Mutations in a minibinder designed against SlyA

The target is the transcriptional regulator SlyA.

Target sequence: MCKEIESCCTPIAPPWEAPQVIPAQLRRVNNLIFRKIGQIARTNGVEAVTPMHGWIMEYLYRHSETPVFQRDIEREFSITRSTVTNILQLMERKGYITRRSVEQDARLKQLVLTEKGRQFHEDTMRALHQTDEYVASLLTEEENTELLRLLNKLYLGLK

Starting binder sequence: GFLESFRRLRRSPDRDARWFGRYLMLHAGKVAAGDITDEEQGLSPADREAQRRMVAAYRLFREELAQSDDPDLQ

Every statement about binding here rests on a prediction of the interface, so structures and outcomes alike are computed, not measured.

The first variant changes the binder's Gly1 to Ser. The glycine's backbone hydrogen bonds to the backbone of target Glu76. The predicted effect is negative, and the variant cannot be placed reliably on the target. Glycine's flexibility may help the chain end reach this contact. The starting design is kept.

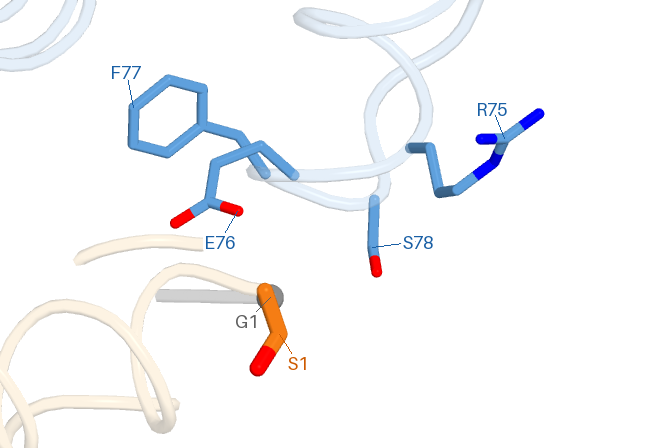
Binder Gly1 to Ser beside target Arg75, Glu76, Phe77 and Ser78, with the old side chain gray, the new one orange and target residues blue. These views use one predicted model apiece and draw its polar contacts as dashes; the text goes by what most predictions agree on, which may be fewer bonds.

The next variant combines Phe20 to Ile, Arg22 to Lys and Ala50 to Arg. In binder helix 2, Phe20 rests against target Gly54, Glu58, His121 and Thr124, and Arg22 forms a salt bridge with target Asp132. Ala50, in helix 3, touches target Met52 and Ile79. Predicted affinity decreases sharply, with no dependable binding mode. Losing the ring or crowding the alanine's site could be responsible, but the effects cannot be separated.

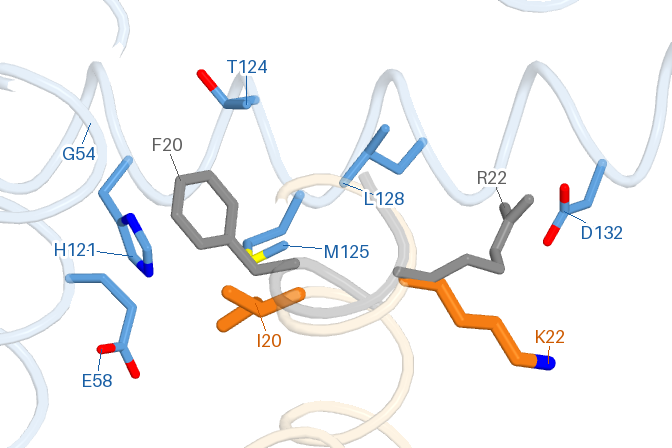
Phe20 to Ile and Arg22 to Lys, overlaid on the earlier pose, near target Gly54, Glu58, His121 and Asp132.

His27 to Tyr alters a helix 2 residue lying against target Phe34 and Pro51. This is predicted to weaken binding greatly. The new contacts are uncertain, but the larger ring may not fit.

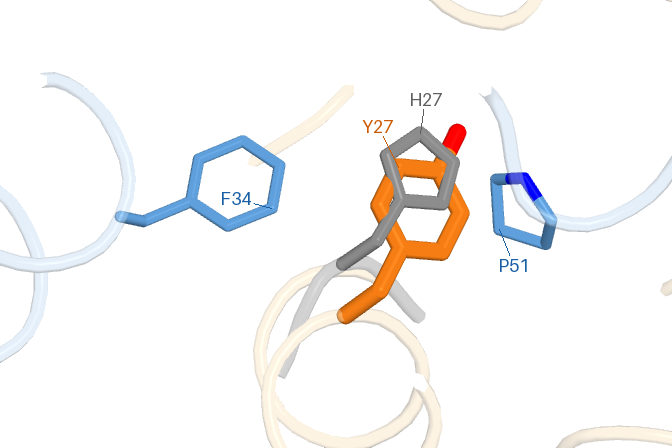
His27 to Tyr with target Phe34 and Pro51.

Gly1 to Arg returns to the backbone contact with target Glu76. The predicted effect is strongly negative, and the binder's placement is unclear. As with serine, adding a side chain may restrict the backbone here.

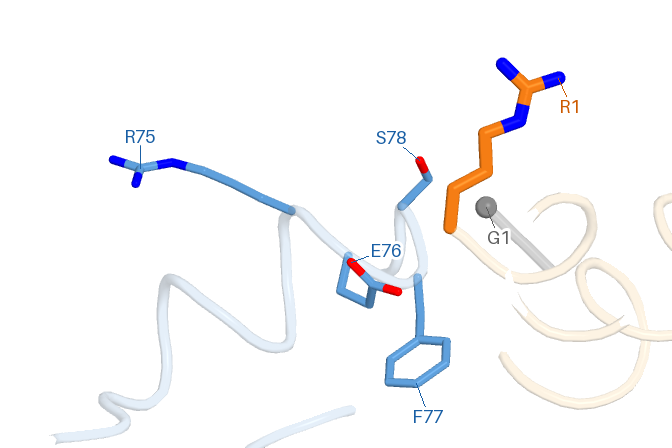
Gly1 to Arg beside target Arg75 through Ser78.

In helix 1, Ser5 to Met replaces a residue that touches target Trp55 and hydrogen bonds to target Glu76. A large decrease in predicted affinity follows. No reliable complex emerges, possibly because methionine's side chain cannot donate a hydrogen bond.

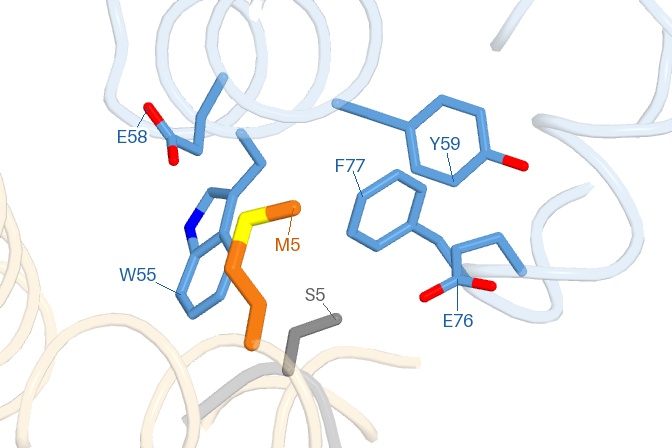
Ser5 to Met among target Trp55, Tyr59, Glu76 and Phe77.

His27 to Lys puts a flexible, charged chain where the histidine meets target Phe34 and Pro51. The mutation is predicted to weaken binding, though less than tyrosine does. The geometry is unresolved, but a charge probably suits these nonpolar neighbours poorly.

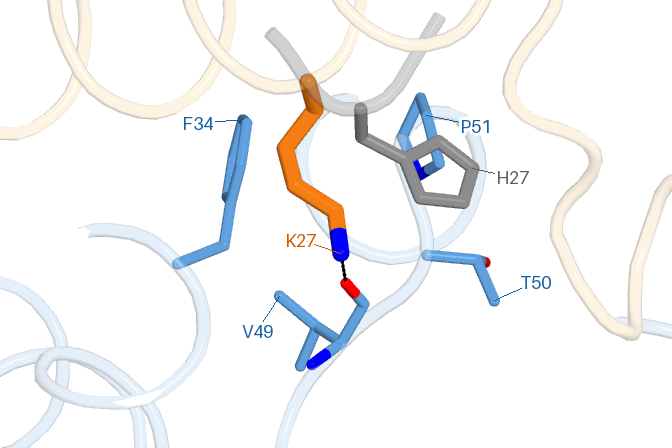
His27 to Lys with target Phe34, Val49, Thr50 and Pro51.

Phe6 to Leu, Gly42 to Glu and Leu43 to Gly come together. Phe6, in helix 1, sits against target Trp55. In a binder loop, Leu43 rests on target Thr50, which Gly42 only grazes. The predicted effect is strongly negative, leaving no trustworthy pose. Reduced hydrophobic contact is a plausible cause, though no single mutation can be blamed.

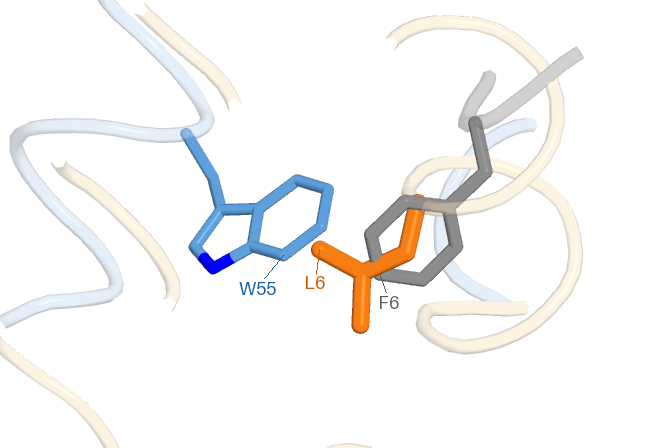
Phe6 to Leu beside target Trp55.

Ser5 to Asp swaps the hydroxyl near target Trp55 and Glu76 for a carboxylate. Predicted affinity decreases steeply. The model is too uncertain to show contacts, but repulsion from Glu76 is a likely reason.

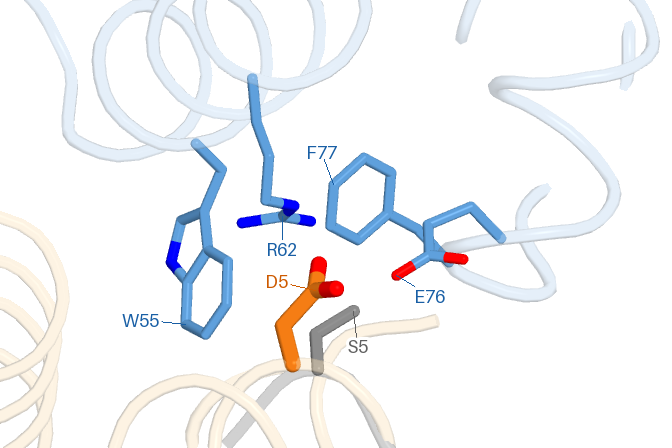
Ser5 to Asp, overlaid on the earlier pose, with target Trp55, Arg62, Glu76 and Phe77.

Another variant carries Leu26 to Lys, Asp35 to Phe and Asp47 to Glu. Leu26 in helix 2 touches target Phe34, the loop residue Asp35 pairs with target Arg27, and Asp47 in helix 3 hydrogen bonds to target Thr50. The set is predicted to weaken binding greatly and gives no clear docking position. A charge beside Phe34 or a lost salt bridge might contribute.

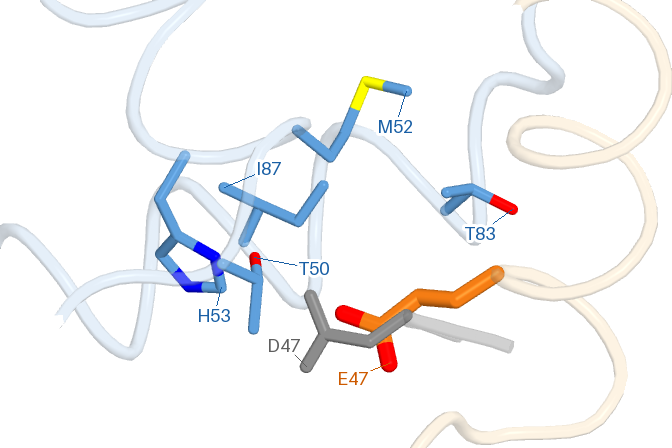
Asp47 to Glu near target Thr50, Met52, His53, Thr83 and Ile87.

Ser5 to Gln, still on the starting design, lengthens the polar residue that contacts target Trp55 and Glu76. The predicted effect is positive. Glutamine keeps both contacts and also reaches target Tyr59 and Phe77, although binder Arg8 loses its salt bridge to Glu76. Unlike methionine or aspartate, it offers both reach and a hydrogen bond donor, which probably explains the gain. This becomes the best design so far.

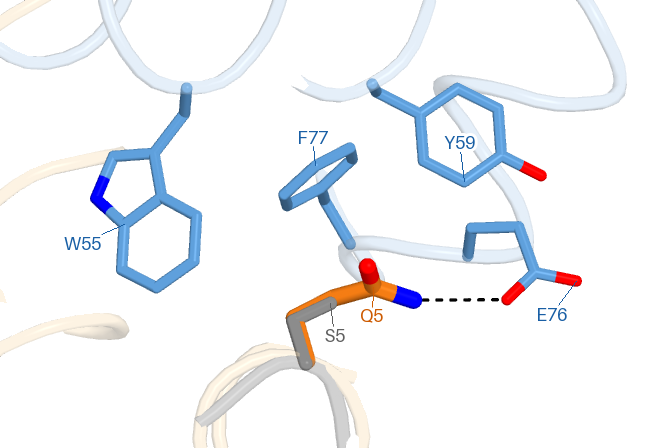
Ser5 to Gln among target Trp55, Tyr59, Glu76 and Phe77.

On that background come Arg8 to Tyr, Leu9 to Asn and Leu24 to Arg. Arg8, in helix 1, forms a salt bridge with target Glu58 and lies by target Arg62 and His63. Both leucines touch target Trp55, and Leu9 also meets Glu58. Predicted affinity decreases sharply, and no arrangement is convincing. Polar replacements may break up the hydrophobic cover on Trp55, though losing Arg8 could also matter. The mutations are dropped.

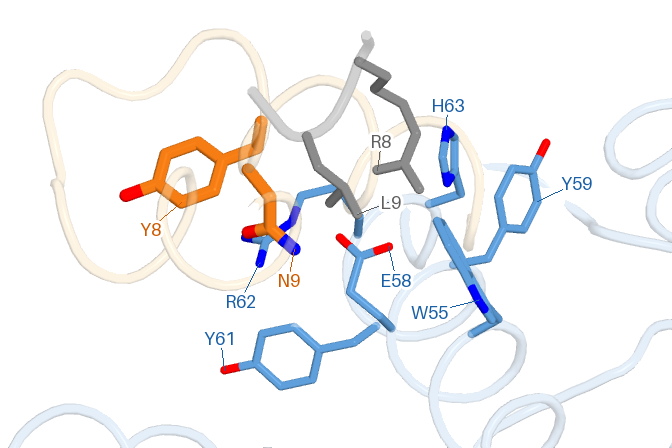
Arg8 to Tyr and Leu9 to Asn, overlaid on the earlier pose, near target Trp55, Glu58, Arg62 and His63.

Asp14 to Pro changes a binder loop residue that pairs with target Arg62. The predicted effect is strongly negative, with the pose in doubt. Proline removes the charge and constrains the backbone, and either could be the cause.

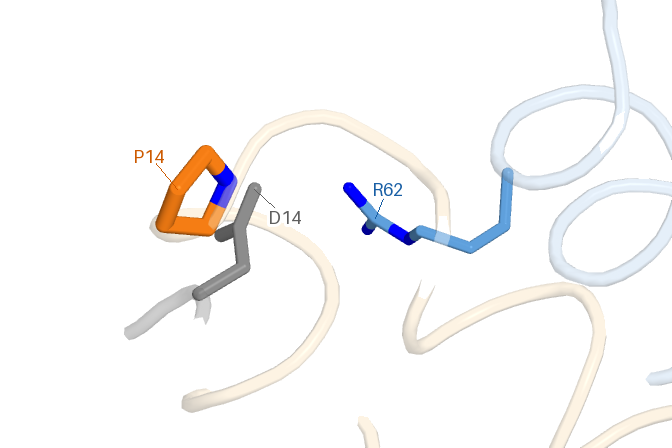
Asp14 to Pro, overlaid on the earlier pose, with target Arg62.

His27 to Val puts a small, branched side chain in place of the ring touching target Phe34 and Pro51. This is predicted to strengthen binding. Valine keeps both contacts, while binder Met54 gains contact with Pro51 and binder Tyr23 loses contact with Phe34. Given the tyrosine and lysine results, the site seems to prefer something compact and nonpolar. Val27 joins Gln5 in the best design so far.

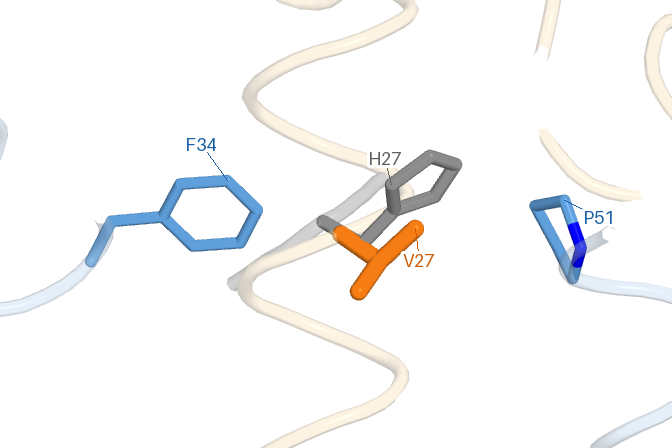
His27 to Val with target Phe34 and Pro51.

Trp19 to Ala, Lys30 to Ile and Arg53 to Gln are made together. In helix 2, Trp19 touches target His129 and hydrogen bonds to target Asp132, while Lys30 lies against target Asn31 and Phe34, hydrogen bonding to the former. Arg53, in helix 3, bonds to the backbone of target Ser78. Predicted affinity increases, and all three are carried forward. Ala19 and Gln53 only skim the target, whereas Ile30 still rests on Asn31 and Phe34. The backbone of binder Ala33 gains a hydrogen bond to target Arg27, and binder Asp35 gains one to Asn31, although binder Phe20 leaves target His121. A better fit around Asn31 may outweigh the lost bonds, but no mutation can be credited alone.

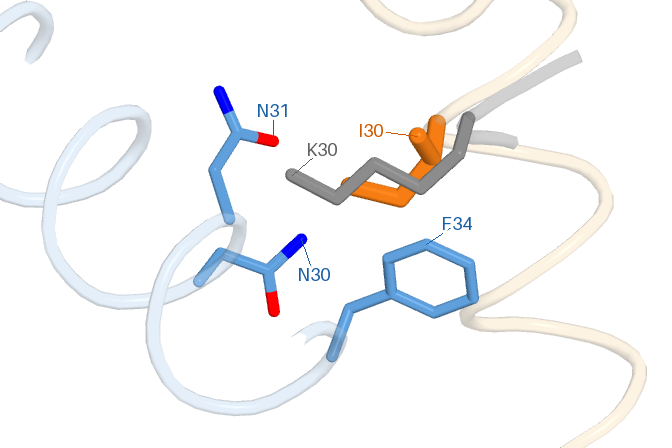
Lys30 to Ile beside target Asn30, Asn31 and Phe34.

Gln5 to Ser and Gln53 to Arg restore starting residues, alongside Arg22 to Leu. Gln5 contacts target Trp55, Phe77 and Glu76. Arg22 now only brushes target Asp132, as Gln53 does target Phe77, Ser78 and Ile79. The combination is predicted to weaken binding greatly. Ser5 keeps Trp55 but hydrogen bonds to target Arg62 instead of Glu76, Leu22 has no stable partner, and Arg53 regains its bond to Ser78. Binder Gly1, Asp14 and Asp16 lose polar links to target Ser78, Arg62 and His129, respectively. These losses may outweigh new packing by binder Arg8 and Phe20, and the variant is set aside.

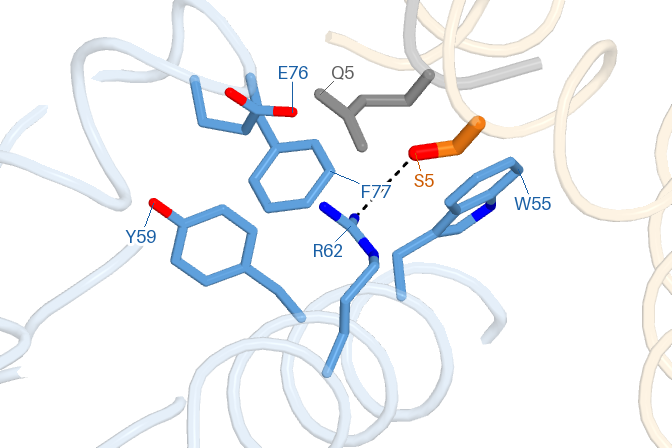
Gln5 to Ser with target Trp55, Tyr59, Arg62, Glu76 and Phe77.

Phe6 to Tyr adds a hydroxyl to the ring lying against target Trp55. Predicted affinity decreases greatly. Tyrosine still meets Trp55, and binder Phe20 regains target His121, so the contacts do not explain the result.

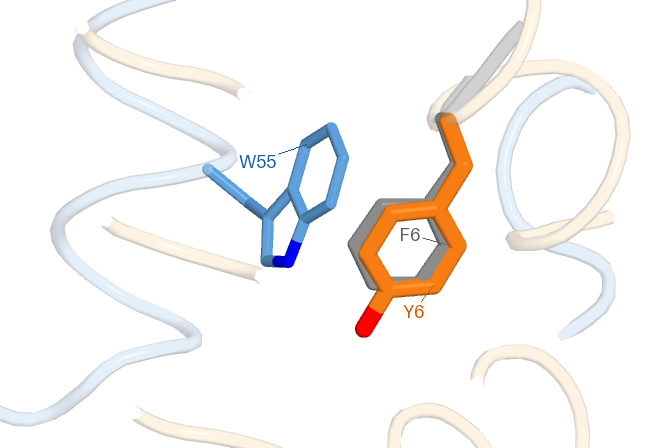
Phe6 to Tyr beside target Trp55.

Leu9 to Phe, Val27 to Trp and Asp35 to Ala are tried as a set. Leu9 touches target Trp55 and Glu58, Val27 meets target Phe34 and Pro51, and Asp35 bonds to target Arg27 and Asn31. The predicted effect is strongly negative, and the complex cannot be modelled with confidence. Crowding by the larger rings and loss of the aspartate's bonds are both possible causes.

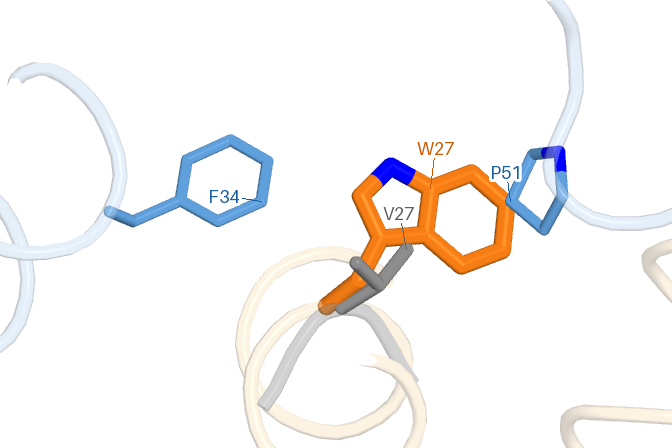
Val27 to Trp with target Phe34 and Pro51.

The best design overall carries Ser5 to Gln, Trp19 to Ala, His27 to Val, Lys30 to Ile and Arg53 to Gln. Its interface is modelled with confidence, and its predicted binding is much stronger than that of the start.

Final binder sequence: GFLEQFRRLRRSPDRDARAFGRYLMLVAGIVAAGDITDEEQGLSPADREAQRQMVAAYRLFREELAQSDDPDLQ

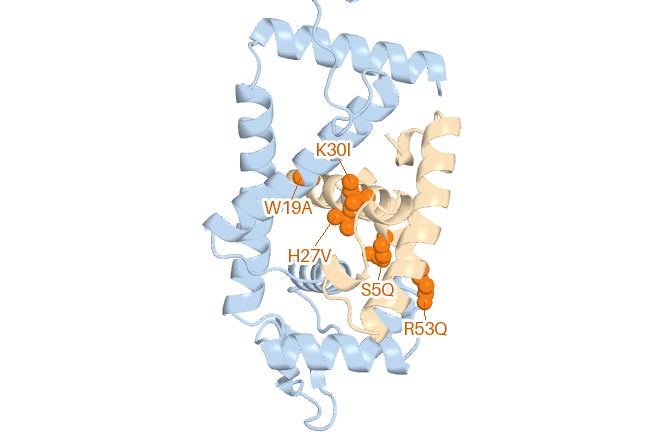
The whole final complex, with the target pale blue, the binder pale orange and side chains that differ from the start as orange spheres.

Against SlyA, the predictions favor hydrophobic cover for two aromatic target residues. Binder Phe2, Phe6, Leu9, Leu24 and Met54 gather around target Trp55, while binder Leu26, Val27, Ile30 and Ile36 cover target Phe34. The clearest preferences on the binder are a long, neutral hydrogen bond donor at position 5, a compact nonpolar residue at 27, glycine at 1 and phenylalanine at 6. Acidic residues at binder positions 14 and 35 complement target Arg62 and Arg27. Binder Phe20, Leu43, Asp47 and Ala50 also appear worth keeping, although they, like Asp35, are changed only in combinations. The predictions argue against bulk or positive charge at 27, methionine or aspartate at 5, a ring hydroxyl at 6, proline at 14 and, less certainly, polar replacements for the interface leucines.